# Shaping a minibinder for the N-acetyltransferase GCN5

How can a small protein grip a surface that mixes positive charge with oily patches? This site on the N-acetyltransferase GCN5 presents arginine and lysine side chains, exposed loop backbone and hydrophobic groups, so a binder must cover nonpolar surface while satisfying the polar groups beside it.

Target sequence: MERGLRVEQATTAGLTELADVAARTFPLACPPSVGPDDVAAFITENLSRDRFADYLADPARIVLTAVDDGRILGYAMMIRGVPDDPDVAAAVPDRPAVELSKMYVLPDSHGAGVAAALMAAVVQNAATLGAACVWLGVNQRNARAQRFYAKHGFTITGTKTFRLGGHIEADYVLVRPA

Starting 69-residue binder: MARITPDEFLEILQRIAEDDDDDDDDDDLEALEDRLEENYGIDMEELAENYDPEEFDEFQRAIWFFFQF

Folding the sequences together gives this model.
């Protein structure tokens, strides 16, 4: 039943579950070359319950959760703006811009339409915010994600790097109109 | 099943992603495992049985990277 899966803005009532989902999904998104100590450090510093409470309180951020039968199956984070990175600024000229900073789906929920539902909500929320575009970075080695974003209207407009522990990852910067 | 490395396995996953002409994002782990077996002769249970736990963990992490956004 498609009515069972809903995408909602996260609330403080769900913070513990949201942080757990983030801790369970982030390691799965790391390429095999990233060491476990670097993964654990990132989780501790960025994906704790307290950090998610800060994210929910930040007026520049929107956290969306995909919920079915009272359980969070995945989440996305949107951040207004473009960071102070010249590669990203050059790749994202249109303003106002909104970053799709995170999109994660629990492994048991792949194939259930969760990512598509999150993406639809991201696009809807970007339009409600009056954004001109949505942008994101995706690992250059992740062809499947690149095809997913292309199906949702994104095109490659540049490149950037992402630092995870002692490793530098190369991303494409993707942009779509809002 | 012929012996493979985690790097070779990741390359196979990328080829599956590049050759996929689907227009949906409903693929799940079972569908990927079926394609691995049918198209490449790779059986995840045999990987679990014939490789040490650290190598098998690398195969599993490659699969989860394949599903990320």
């Amino acid at each position: 039943m498609e009515r069972g899966l809903r995408v909602e803005q996260a609330t403080t009532a769900g913070l513990t579950e949201l942080a757990d989902v983030a801790a369970r999904t982030f390691p799965l998104a790391c390429p095999p070359s990233v060491g476990p100590d670097d993964v654990a450090a990132f989780i501790t510093e960025n994906l704790s319950r307290d950090r998610f409470a800060d994210y929910l309180a930040d007026p520049a951020r929107i956290v969306l959760t995909a919920v079915d039968d009272g359980r969070i199956l995945g989440y996305a984070m949107m951040i207004r703006g473009v960071p102070d990175d010249p590669d990203v600024a050059a790749a994202v000229p249109d303003r106002p811009a909104v970053e799709l900073s995170k999109m994660y789906v629990l492994p048991d929920s792949h194939g259930a339409g969760v990512a598509a539902a999150l993406m639809a909500a991201v696009v809807q929320n970007a339009a409600t915010l009056g954004a001109a575009c949505v942008w994101l970075g995706v690992n250059q080695r992740n062809a499947r994600a690149q095809r997913f974003y292309a199906k949702h209207g994104f095109t490659i407009t540049g490149t950037k790097t992402f630092r995870l522990g002692g490793h530098i990852e190369a991303d494409y910067v993707l942009v779509r109109p809002a | 099943m012929a012996r493979i490395t985690p790097d070779e396995f990741l390359e196979i996953l990328q080829r599956i992603a590049e050759d996929d002409d689907d227009d949906d994002d409903d693929d799940d782990l079972e569908a990927l495992e079926d394609r691995l077996e049918e198209n490449y002769g790779i059986d995840m249970e045999e990987l679990a049985e014939n490789y040490d736990p650290e190598e098998f963990d690398e195969f599993q992490r490659a699969i989860w990277f394949f599903f990320q956004f």

All structures and binding outcomes here are computed rather than measured. Residues belong to the binder unless identified as the target's, and the parent sequence is the best design so far.

## Q14→Y/D26→T

Does Q14→Y/D26→T leave affinity intact? Yes, predicted affinity is about the same, and the parent sequence stays. In helix 1, Y14 trades glutamine's hydrogen bond to the backbone of target R141 for packing against target R141 and N142. In the loop, T26 loses contact with target G111. Gains and losses may cancel.

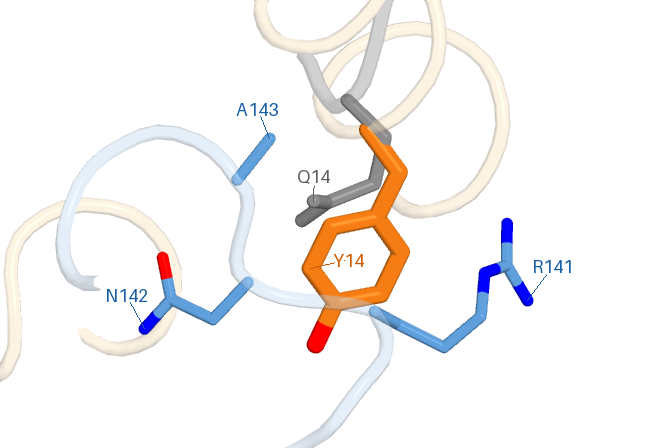
Q14→Y beside target R141, N142 and A143, with the old side chain gray, the new one orange and target residues blue. Here and below, any dashes link polar atoms that lie close in one sampled model; the text follows the consensus of the predictions, so the two can differ.

## F66→M

What is the net effect of F66→M on binding? Essentially none is predicted, so it is not kept. In helix 4, the phenylalanine rests against target R144, whereas the flexible methionine meets target N142, apparently an even exchange in this background.

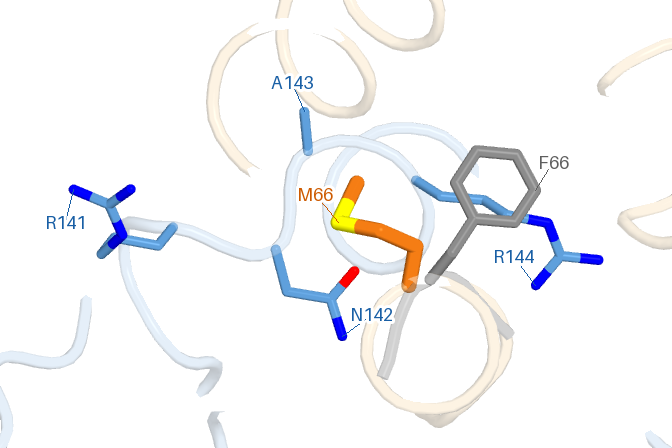
F66→M near target R141, N142, A143 and R144.

## D23→N

Is the D23→N variant a tighter or looser binder than the parent sequence? Neither, by prediction, and D23 stays. A glancing contact with target K151 becomes a hydrogen bond from the binder's backbone, suggesting that this loop position can do without its charge.

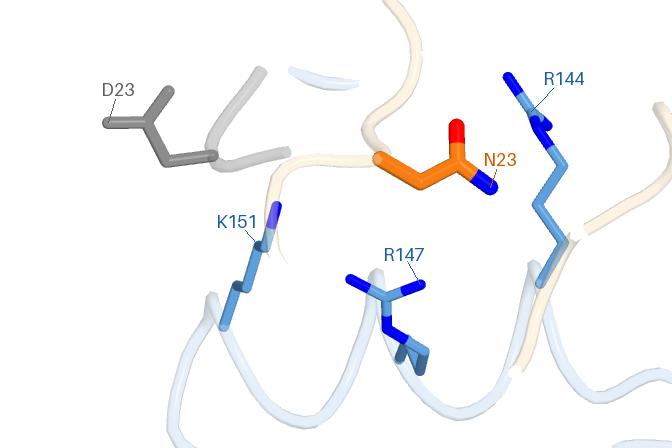
D23→N near target R144, R147 and K151, with the old binder laid onto the new pose.

## A17→W/D23→Q

Is A17→W/D23→Q enhancing, neutral or detrimental? Neutral for computed affinity, so neither substitution is retained. The large indole lies against target R144 and R147, where alanine met target A143 and R144. Q23's backbone bonds to target R147. The added bulk brings no evident advantage.

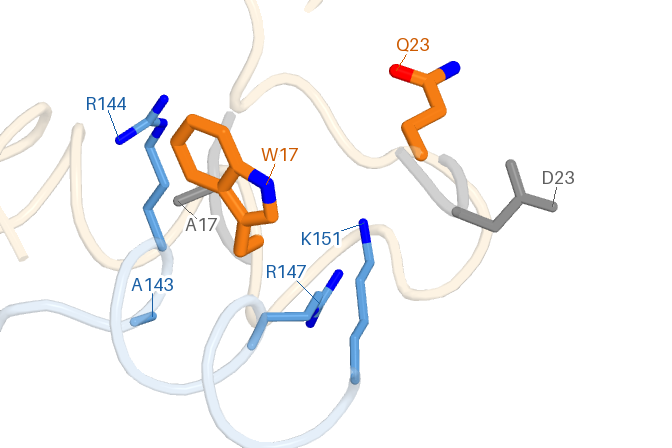
A17→W/D23→Q beside target A143, R144, R147 and K151.

## A17→G/F69→Y

How does A17→G/F69→Y rate as a modification? Most likely beneficial: predicted binding improves, and this becomes the parent sequence. Y69 keeps the ring's place among target M103, V105, A115 and F148, while its hydroxyl adds a hydrogen bond to target R144. G17 gives up alanine's packing and its backbone bond to target R147, which D19's backbone now engages. The hydroxyl is a plausible explanation, but neither substitution is tested alone.

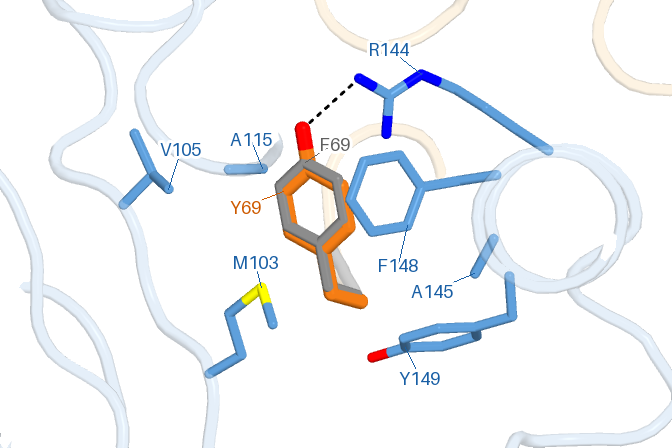
F69→Y among target M103, V105, A115, R144 and F148.

## L10→H

If L10→H is introduced, is binding predicted to drop? No, it is predicted to rise, and H10 is carried forward. Leucine has no lasting target contact, and histidine only brushes target R141. A polar ring may suit that charged neighbor better, though so faint a contact hardly explains the gain.

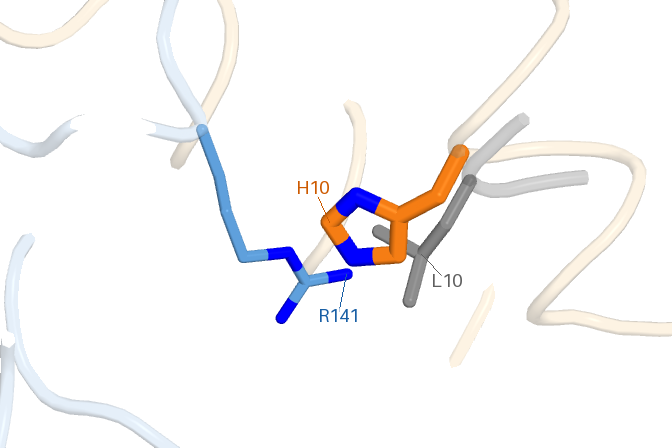
L10→H near target R141.

## D20→G/E58→M

Does affinity survive D20→G/E58→M? Predicted affinity actually increases, and both substitutions join the parent sequence. G20 loses aspartate's packing against target R147 but preserves the backbone bond. Position 58 has no stable target contact before or after, while Y69 gains packing against target R144. Glycine's flexibility may help the loop settle, but its contribution cannot be separated from methionine's.

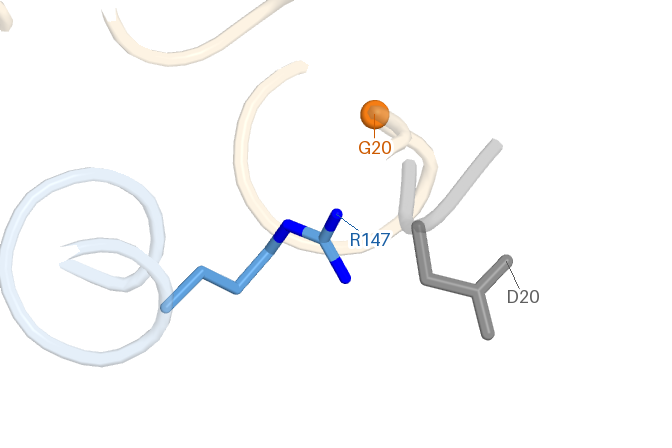
D20→G beside target R147.

## D27→I/A62→V

What is the net effect of altering the parent sequence with D27→I/A62→V? A predicted gain in binding, so both are kept. Position 27 only grazes target H110 and G111 with either side chain, and position 62 makes no persistent target contact. Elsewhere, H10 settles against target R141 and Q14 bonds to the backbone of target A143, so the benefit may be indirect.

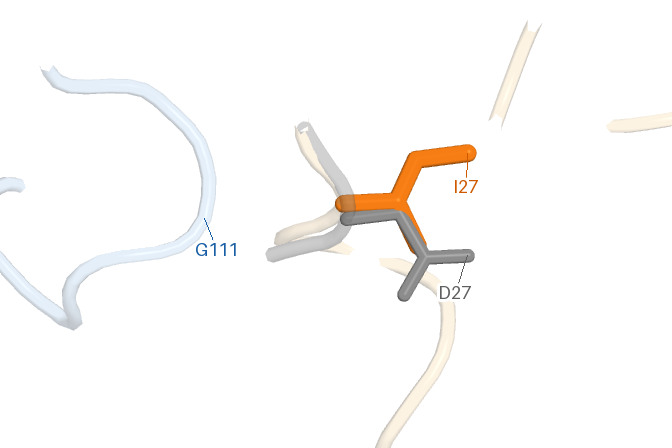
D27→I near target G111.

## D7→E/F66→M

Does the D7→E/F66→M variant bind more tightly or more loosely? More loosely, by prediction, and it is set aside. The longer E7 reaches target R141 to form a new salt bridge. M66 keeps its backbone bond to target R144 but shifts its packing from that arginine to target N142, and the loop loses D25's bond to target R144 and D26's to target G111. These losses may outweigh the salt bridge, although F66→M alone is neutral in the starting design.

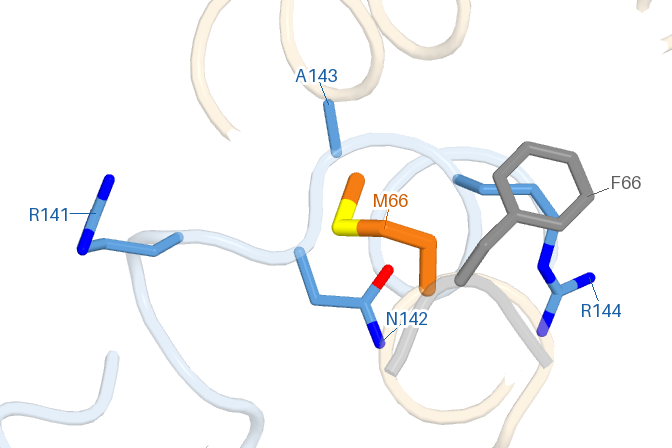
F66→M beside target R141, N142, A143 and R144.

## W64→L

Is the effect of W64→L enhancing, neutral or detrimental? Strongly detrimental to predicted affinity, so W64 stays. Tryptophan spans target L28 and P107, whereas leucine reaches only the former. New bonds from R61 to the target backbone do not compensate. Both side chains are hydrophobic, so the indole's breadth is probably what matters.

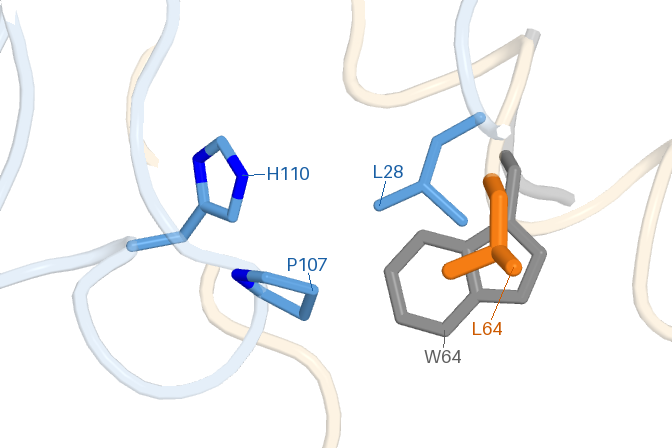
W64→L beside target L28, P107 and H110.

## D28→T/F66→M

How does D28→T/F66→M rate for binding? Most likely harmful, according to the prediction, and the parent sequence stands. Binder position 28 still only skims target H110 and G111. M66 again moves its packing from target R144 to target N142, and Y69 loses its hydrogen bond to that arginine. A weaker hold there may be responsible, though either substitution could contribute.

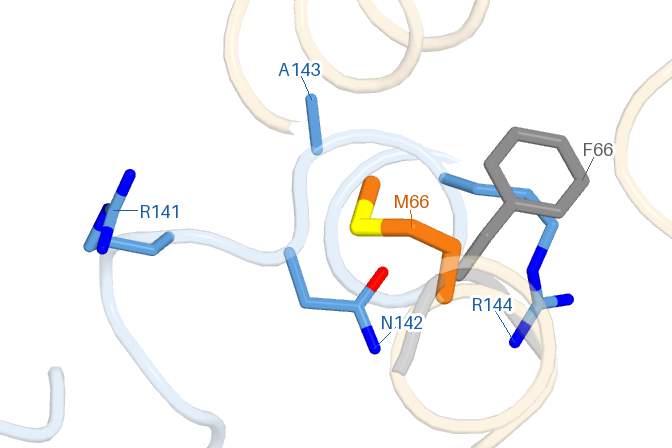
F66→M with target R141, N142, A143 and R144.

## F67→L

Supposing F67→L is made, is binding expected to drop? Yes, it is predicted to drop, and F67 remains. Leucine preserves the backbone bond to target R144 but loses the ring's contact with target H110. Y69 also lets go of target R144. The aromatic ring may both cover the histidine and position the binder's tail.

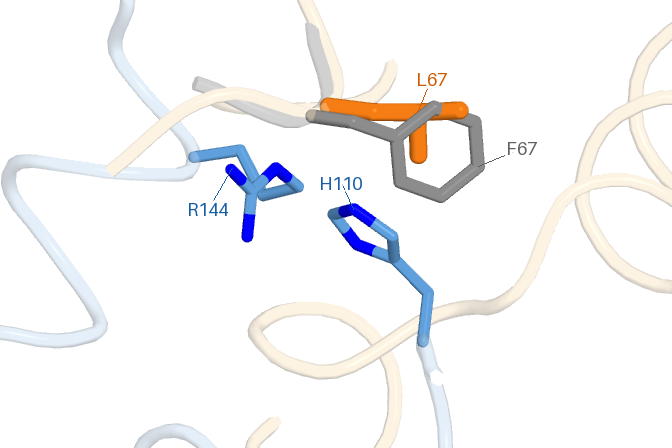
F67→L near target H110 and R144.

## D25→L

Does D25→L leave affinity intact? Yes, modelled affinity holds level, and the parent sequence is unchanged. Leucine forfeits the salt bridge to target K151 and contact with target F148, but lies along target R147 and K151 and keeps the backbone bond to target R144. The hydrocarbon stems of these basic residues may offer enough packing to replace the charge pair.

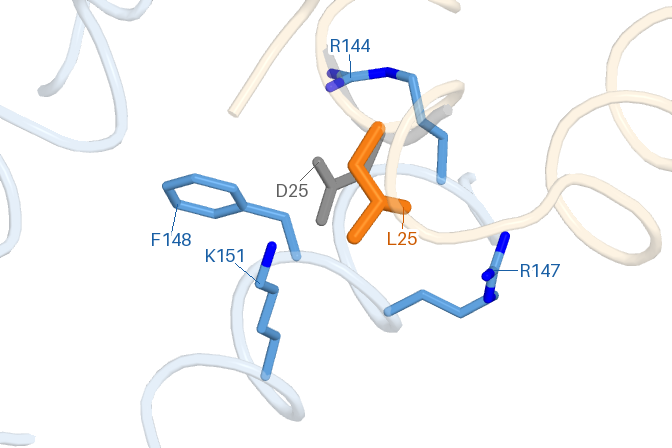
D25→L among target R144, R147, F148 and K151.

## D28→T/F67→L

What net effect does D28→T/F67→L have? A predicted loss of binding, so neither substitution is kept. T28 stays at the fringe of the interface, while L67 again lacks contact with target H110 and Y69 loses its bond to target R144. This resembles F67→L alone, with no rescue by threonine.

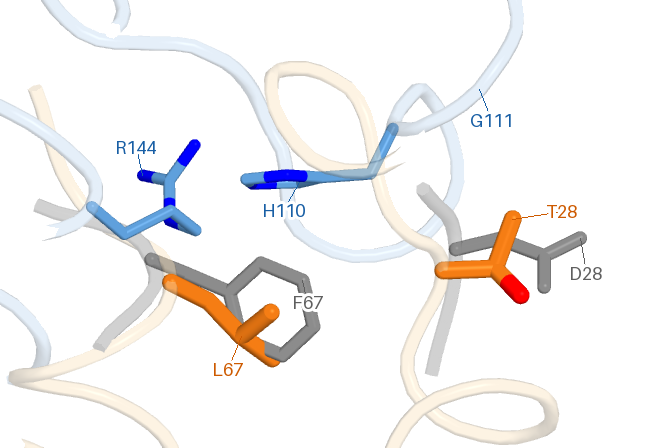
D28→T/F67→L near target H110, G111 and R144.

## D26→E/F67→Y

Relative to the parent sequence, is D26→E/F67→Y tighter or looser? Looser in the prediction, and it is not adopted. D26 hydrogen-bonds to the backbone of target G111 and G113, and the longer glutamate loses those bonds. Y67 leaves target H110 and lies against target R144, losing its backbone bond there. Loop bonds from G20, D21 and D22 also disappear. Either substitution could cause the decline.

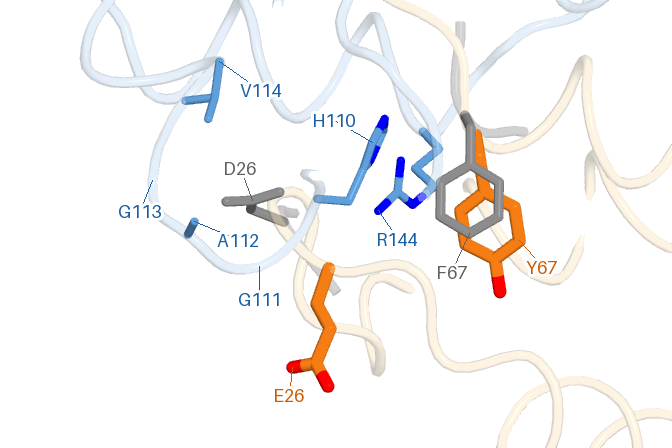
D26→E/F67→Y beside target H110, G111, G113 and R144.

## The resulting design

The best design is the D27→I/A62→V variant, which also inherits L10→H/A17→G/D20→G/E58→M/F69→Y. It is predicted to bind far better than the start, with a confidently modelled interface.

Final sequence: MARITPDEFHEILQRIGEDGDDDDDDIDLEALEDRLEENYGIDMEELAENYDPEEFDMFQRVIWFFFQY

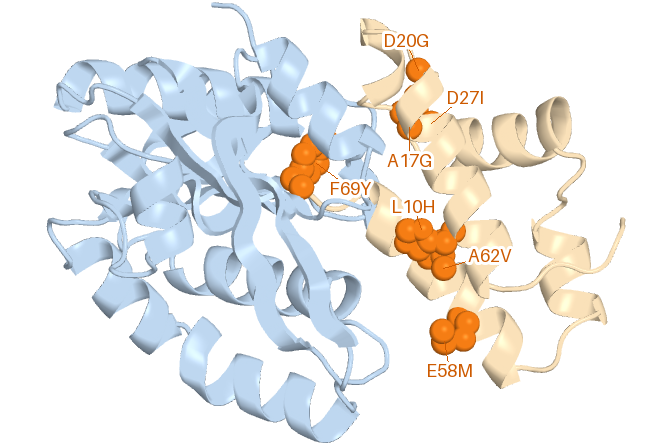
The final complex, with the target pale blue, the binder pale orange and side chains that differ from the start as orange spheres.

## What this target wants

The predictions favor an aromatic C-terminal segment: a broad W64 across target L28 and P107, F67 against target H110, and Y69 among hydrophobic residues with its hydroxyl reaching target R144. F65 and Q68 also make contacts but are never varied. Phenylalanine is the safer choice at 66, since methionine is neutral alone and unfavorable in later pairs.

In the modelled loop, backbone groups engage target R144, R147 and K151, while the short D26 bonds to the target's glycine-rich turn. Negative charge appears dispensable at 20, 23, 25 and 27, and histidine is preferred to leucine at 10. The predictions discourage shrinking W64 or F67 to leucine, loosening Y69's hold on target R144, and counting on an extra salt bridge to improve binding.